Biochemist: The target is a protein kinase domain-containing protein from Pseudomonadota: MVAGQTELHERRGRTFELIDHMLRERNQLLSLLLQASRAGPSDTPEYDRDIITEFCQVLVDYIAAGHFGLYERIIEGRERRKAVADLAVKIFPQIEKTAGIALAFDEKYNPARDEIDLSSFQLDLSNLGEELATRIELEDQLIALLQRGRSPY

The starting minibinder is: SKSLREMLYDMNRYKKTPEFKRYKKEFIEAVRNGDEEKVERILREVEEKNEGAALILQVVRVML

A model of the two together, with the target as the first chain:
């Protein structure tokens, strides 16, 4: 009995840690998105490139953490609550779509070369932002279900 | 070992290959036909090539 309760708390603890990490990265990502949206063509392109690079880095980290951390754990049967698993499967196509869009953005705006064509940047960032907003809404539904068992008492 | 960034890019590339597209088509057919041996074989073969692509197939299986 005691051992079983301890193991359950440890599994929930790891999931809550993954969620907390993802939410911190999301906050950082959204802050950088706002900064990048104001950093359109300017007289100081070096500053704009630093923001763009950091945004792209955090973007891919956020997407990958969700994909290989949270969703992989749920879909591979590590989450035993059927309602959570069902919702995760239902939203996964949008999660996959967002990953593809994020990688295309990263490839375009964070290449190994120093020269970047910024002519479409504001349009591409706006489109990415819309896809991220949709993903975040779906993630929050899943996170709310995951956190139902989290009790301070 | 391979970073999460590298894993995401590898999965994204592999899922676009003709090889994976054939696996996915065969997998869907096997699931619809109830051919569980073939379903499990395809999952193992894909997982050996790309773990993230195997996850895509698992989701497809549930949605059918």
């Amino acid at each position: 009995m005691v051992a079983g309760q301890t193991e359950l708390h440890e599994r929930r603890g790891r999931t809550f840690e993954l969620i907390d990490h993802m939410l911190r990265e999301r906050n950082q990502l959204l802050s950088l998105l706002l900064q990048a949206s104001r950093a359109g063509p300017s007289d100081t392109p070096e500053y704009d490139r630093d923001i763009i690079t950091e945004f792209c880095q955090v973007l891919v980290d956020y997407i990958a953490a969700g994909h290989f951390g949270l969703y992989e754990r749920i879909i591979e049967g590590r989450e035993r609550r059927k309602a959570v698993a069902d919702l995760a499967v239902k939203i996964f196509p949008q999660i996959e779509k967002t990953a593809g869009i994020a990688l295309a953005f990263d490839e375009k705006y964070n290449p190994a070369r120093d020269e970047i064509d910024l002519s479409s940047f504001q349009l591409d960032l706006s489109n990415l932002g819309e896809e991220l907003a949709t993903r975040i809404e779906l993630e929050d539904q899943l996170i709310a279900l995951l956190q139902r068992g989290r009790s301070p008492y | 070992s391979k970073s999460l960034r590298e894993m995401l890019y590898d999965m994204n590339r592999y899922k676009k290959t003709p090889e994976f597209k054939r696996y996915k088509k065969e997998f869907i057919e096997a699931v619809r036909n109830g051919d569980e041996e073939k379903v499990e074989r395809i999952l193992r073969e894909v997982e050996e090539k790309n773990e993230g692509a195997a996850l895509i197939l698992q989701v497809v299986r549930v949605m059918l």

Structural biologist: All structures here, and the effects of every substitution, are computed rather than measured.

Biochemist: Would giving the binder tyrosine in place of Arg5, glutamate in place of Leu8 and phenylalanine in place of Val59 tighten or loosen its predicted grip?

Structural biologist: Loosen it greatly, leaving no reliable placement. In the first helix, Arg5 forms a salt bridge with target Asp106, while Leu8 nestles among target Ile63, Ala64, His67, Phe68 and Leu103. Burying a charge there is probably costly. The starting sequence remains the working design.

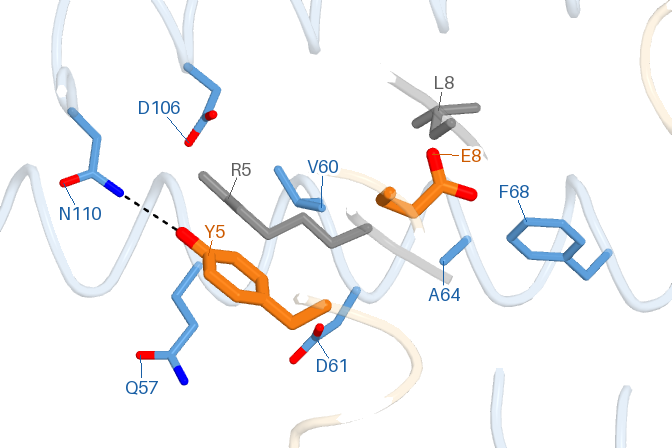
Glutamate in place of Leu8 and tyrosine in place of Arg5 near target Phe68 and Asp106, with old side chains gray, new ones orange and target residues blue. The close-ups each come from a single predicted structure, whose polar contacts are dashed; the description keeps to bonds found in a majority of the models.

Biochemist: Do glutamate in place of Met11, glutamate in place of Arg44 and histidine in place of Met63 make a better binder?

Structural biologist: Yes, a better predicted binder, and the new working design. Glu11 adds a hydrogen bond to Met11's contact with target His67, despite like-charged target Glu72 nearby. His63 adds one to target Val89's backbone. Either may help; position 44 makes no steady contact.

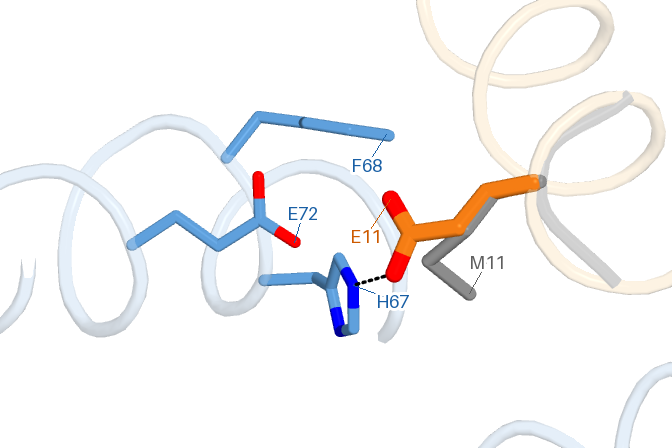
Glutamate in place of Met11, with target His67, Phe68 and Glu72.

Biochemist: Is the target held less tightly with histidine in place of Asn12, lysine in place of Arg32 and methionine in place of His63?

Structural biologist: Yes, less tightly, as modelled. His12 keeps target Leu103 and adds Gly100, and position 32 has no steady partner. Met63 exchanges target Val89 for Pro93, losing the hydrogen bond, which may contribute.

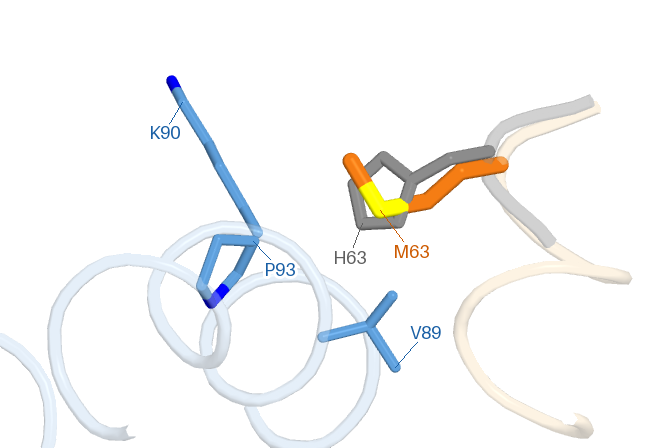
Methionine in place of His63, with target Val89 and Pro93.

Biochemist: Would proline in place of Arg5, arginine in place of Lys15 and isoleucine in place of Val59 disrupt binding?

Structural biologist: Yes, severely, in the prediction, which cannot settle on an arrangement. Proline cannot form Arg5's salt bridge and may distort the helix. The other substitutions are chemically milder.

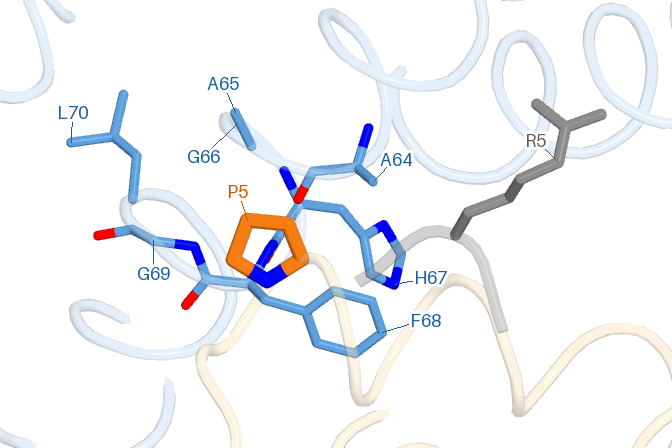
Proline in place of Arg5, overlaid on the earlier pose, with target His67 and Phe68.

Biochemist: Is a design with histidine in place of Arg5, methionine in place of Leu8 and histidine in place of Asn12 a downgrade?

Structural biologist: Yes, a predicted downgrade. Met8 and His12 keep their predecessors' partners. His5 trades the salt bridge to target Asp106 for a hydrogen bond to target Asp61, perhaps a poor exchange.

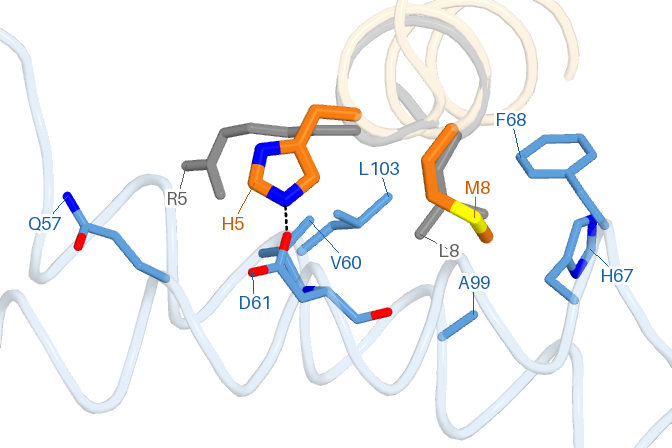
Methionine in place of Leu8 and histidine in place of Arg5, with target Asp61 and Leu103.

Biochemist: Would lysine in place of Arg5, aspartate in place of Glu11 and serine in place of Leu55 tighten or loosen the grip?

Structural biologist: Loosen it sharply, with the computed position uncertain. Lysine and aspartate keep their charges but may lack reach. Serine removes most of the fourth-helix side chain resting against target Glu72 and Glu76.

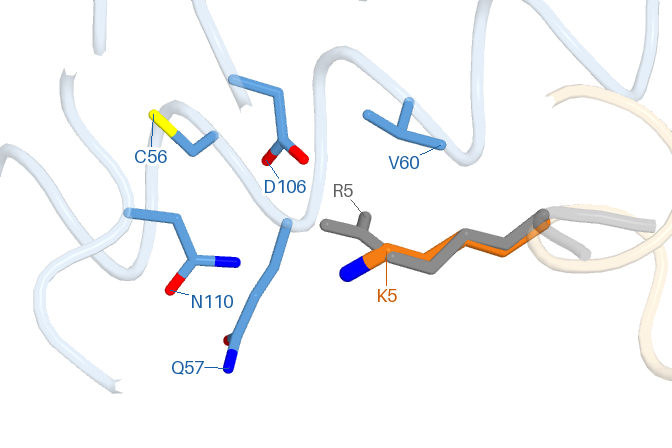
Lysine in place of Arg5, with target Val60 and Asp106.

Biochemist: Is the binder better with alanine in place of Met7, leucine in place of Tyr9 and glycine in place of Ile56?

Structural biologist: No, it is predicted to be poorer. Ala7 still meets target Phe68. Leu9 touches target Leu103 but loses tyrosine's hydrogen bonds to that residue's backbone and to Asp106. Gly56 only grazes target Glu96, which isoleucine lay against.

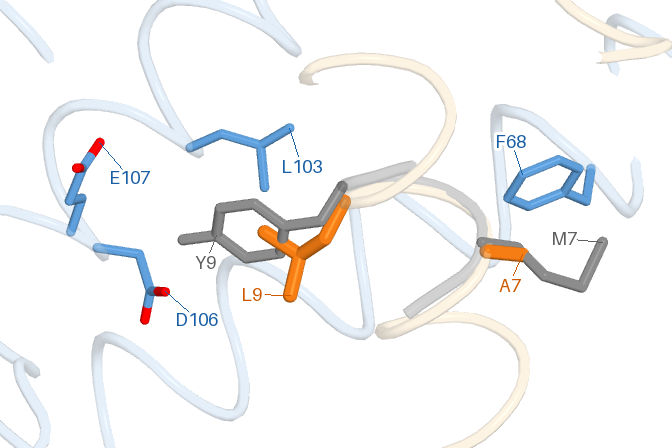
Leucine in place of Tyr9 and alanine in place of Met7, with target Phe68, Leu103 and Asp106.

Biochemist: Is the target held less tightly with tryptophan in place of Leu4, asparagine in place of Arg5 and lysine in place of Leu55?

Structural biologist: Yes, far less tightly by prediction, with no dependable docking. Tryptophan may crowd Leu4's spot against target Ala64 and Phe68, and asparagine lacks arginine's charge.

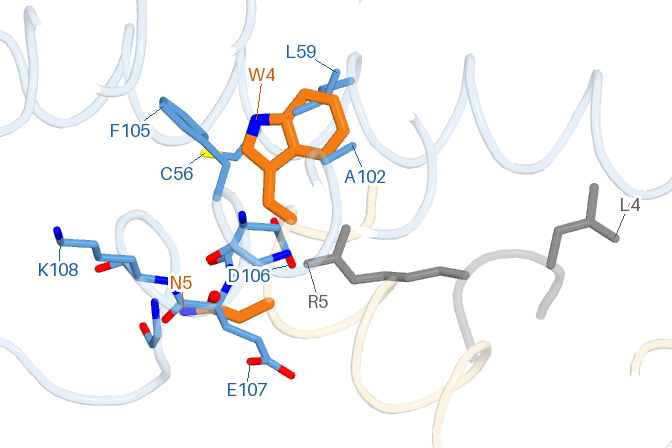
Tryptophan in place of Leu4 and asparagine in place of Arg5, overlaid on the earlier pose, with target Phe105 and Asp106.

Biochemist: Would phenylalanine in place of Leu4, glutamate in place of Arg5 and glutamine in place of Asn12 disrupt binding?

Structural biologist: Yes, modelled binding suffers badly and the geometry is unresolved. Glu5 would face target Asp106 with a like charge, a plausible cause.

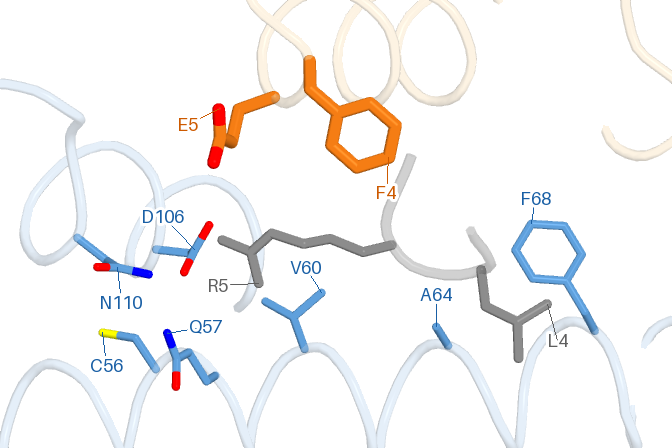
Glutamate in place of Arg5 and phenylalanine in place of Leu4, overlaid on the earlier pose, with target Phe68 and Asp106.

Biochemist: Are methionine in place of Leu4, tyrosine in place of Leu8 and asparagine in place of Leu55 a downgrade?

Structural biologist: Yes, a steep predicted downgrade, without a trustworthy complex. Tyrosine may be too bulky for Leu8's niche, and asparagine offers less nonpolar surface than Leu55.

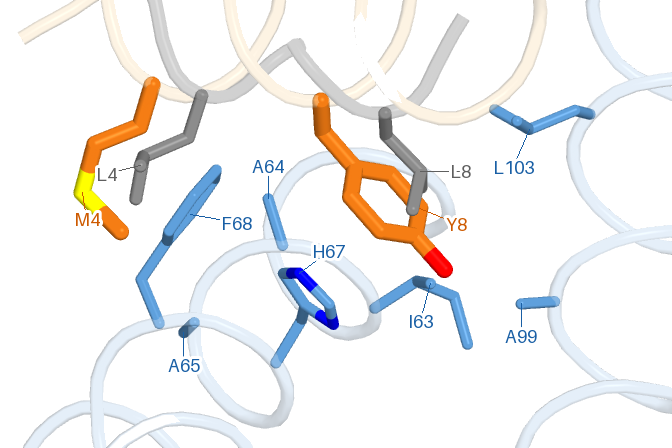
Tyrosine in place of Leu8 and methionine in place of Leu4, with target Ala64, His67 and Phe68.

Biochemist: Would methionine in place of Leu8, asparagine in place of Tyr9 and methionine in place of Ile56 tighten or loosen the grip?

Structural biologist: Loosen it greatly, in a prediction that finds no clear fit. Met8 keeps its contacts in an earlier design, so I suspect Asn9, probably too short for tyrosine's hydrogen bonds.

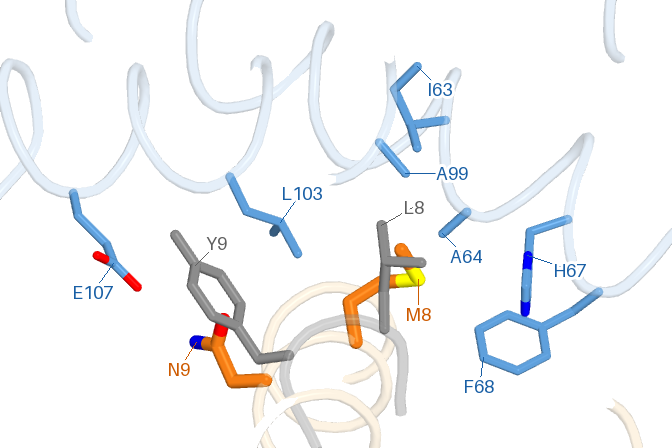
Methionine in place of Leu8 and asparagine in place of Tyr9, with target His67 and Leu103.

Biochemist: Do glutamate in place of Arg5, histidine in place of Leu8 and histidine in place of Leu55 make a better binder?

Structural biologist: No, a far poorer one as computed, with no firm placement. Position 5 again reverses charge, and polar rings replace two leucines at the interface.

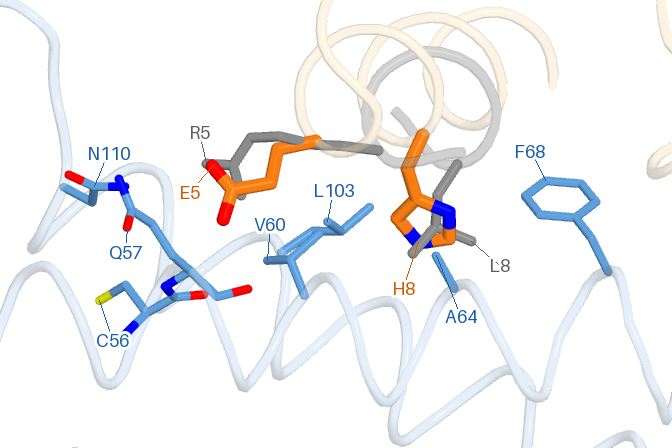
Histidine in place of Leu8 and glutamate in place of Arg5, overlaid on the earlier pose, with target Val60 and Phe68.

Biochemist: Is the target held less tightly with histidine in place of Asn12, phenylalanine in place of Ile56 and methionine in place of His63?

Structural biologist: No, far more tightly, as predicted, making this the working design. Phe56 keeps target Glu96 and adds Phe92. Met63 loses the hydrogen bond but spans target Val89, Phe92 and Pro93, while His12 stays against target Leu103. Glu11 gains a hydrogen bond to target Tyr71 and escapes Glu72. His12 and Met63 fare worse alongside Lys32 and Ile56, so Phe56 probably makes the difference by extending the nonpolar contact.

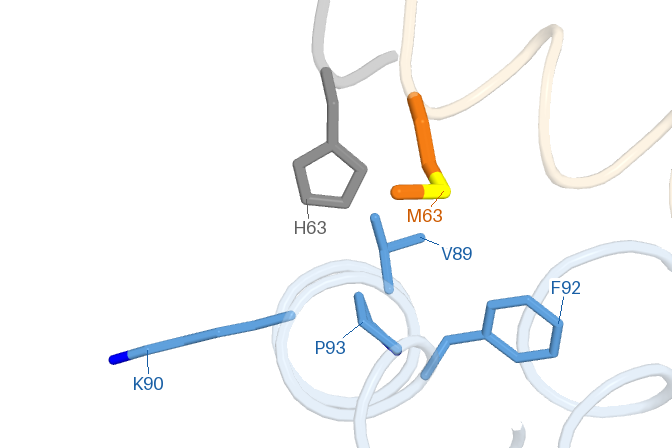
Methionine in place of His63, with target Val89, Phe92 and Pro93.

Biochemist: Would methionine in place of Leu8, methionine in place of Leu55 and serine in place of Phe56 disrupt binding?

Structural biologist: Yes, predicted binding falls steeply. Ser56 hydrogen-bonds to target Glu96 but abandons Phe92, and both Met55 and Glu11 lose target Tyr71. Met8 trades target Ile63 for Phe68. One new hydrogen bond apparently cannot offset the lost aromatic contacts.

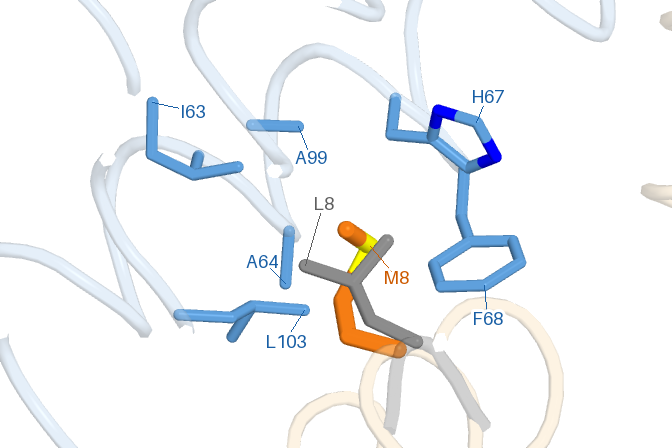
Methionine in place of Leu8, with target Ile63, Phe68 and Leu103.

Biochemist: Are serine in place of Leu8, arginine in place of Lys15 and isoleucine in place of Val59 a downgrade?

Structural biologist: Yes, a large predicted one, with the docking uncertain. Serine would leave Leu8's niche underfilled. Isoleucine might also crowd Val59's site among target Tyr71, Ile74 and Phe92.

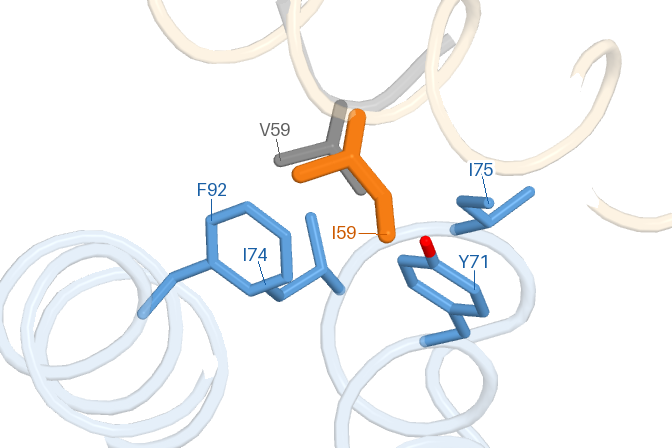
Isoleucine in place of Val59, overlaid on the earlier pose, with target Tyr71, Ile74 and Phe92.

Biochemist: Would tryptophan in place of Leu4, methionine in place of Tyr9 and tryptophan in place of Leu55 tighten or loosen the grip?

Structural biologist: Loosen it greatly, as modelled, although both tryptophans touch more of the target. Met9 loses tyrosine's hydrogen bonds and only brushes the surface, while Trp55 and Glu11 lose target Tyr71. Extra bulk seemingly cannot compensate.

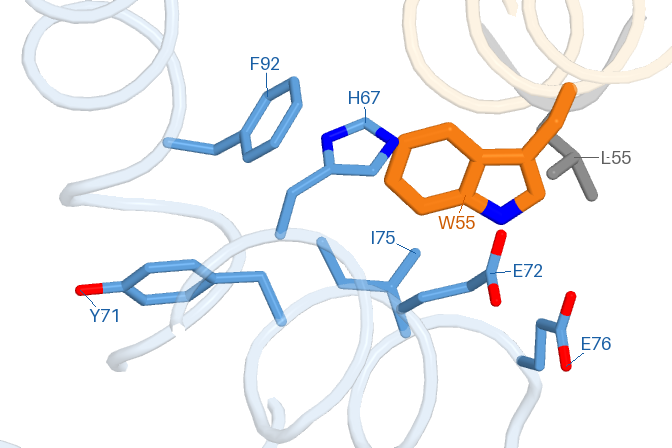
Tryptophan in place of Leu55, with target Tyr71, Ile75 and Phe92.

Biochemist: Is the binder better with alanine in place of Tyr9, aspartate in place of Glu11 and histidine in place of Gln58?

Structural biologist: No, it is predicted to be far poorer, with no convincing arrangement. Alanine removes Tyr9's hydrogen bonds, and aspartate may fall short of target His67 and Tyr71. Gln58 lies against target Ile75, but histidine's effect is unclear.

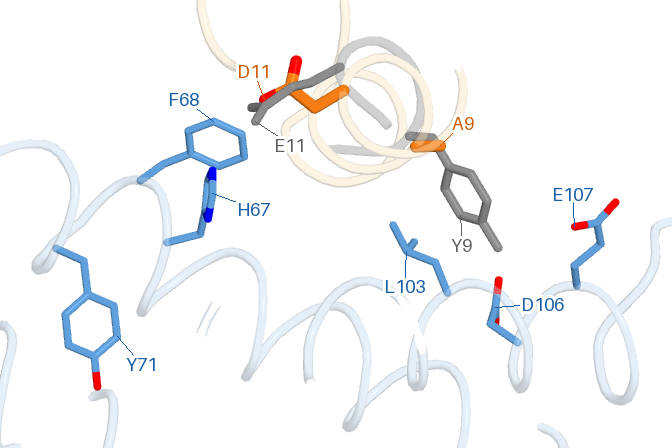
Aspartate in place of Glu11 and alanine in place of Tyr9, with target His67, Tyr71 and Asp106.

Biochemist: Which design comes out best?

Structural biologist: The one carrying Glu11, His12, Glu44 and Phe56, with Met63 restored. Its interface is confidently modelled, and it is predicted to bind far better than the start: SKSLREMLYDEHRYKKTPEFKRYKKEFIEAVRNGDEEKVERILEEVEEKNEGAALFLQVVRVML

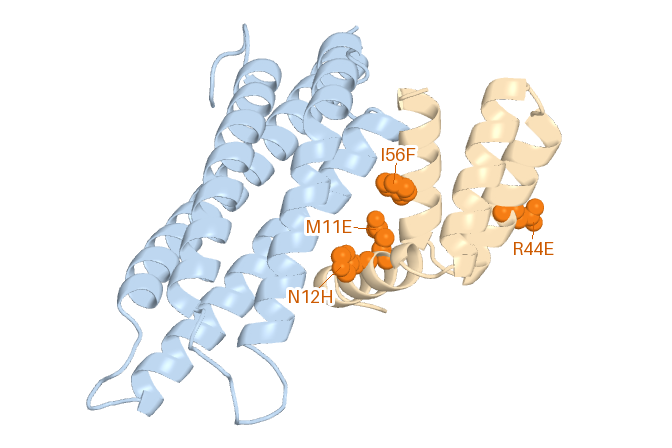
The final complex, target pale blue and binder pale orange, with side chains that differ from the start as orange spheres.

Biochemist: What does this target want from a binder?

Structural biologist: The predictions favor two helices working together. On the binder's first, Leu4, Met7 and Leu8 cover the patch around target Ala64, Phe68 and Leu103. Polar anchors surround it: Arg5 and Tyr9 for target Asp106, Glu11 for target His67 and Tyr71, Arg13 for target Glu107, and Lys15 for target Glu96. On the fourth, nonpolar Leu55, Val59, Val62 and Met63, with aromatic Phe56, cover target Tyr71, Ile75, Val89 and Phe92.

Because substitutions come in groups, individual preferences remain inferences. Still, the predictions argue against replacing Arg5, Tyr9 or Leu55, shortening Glu11, putting polar or bulky residues at position 8, or shrinking position 56.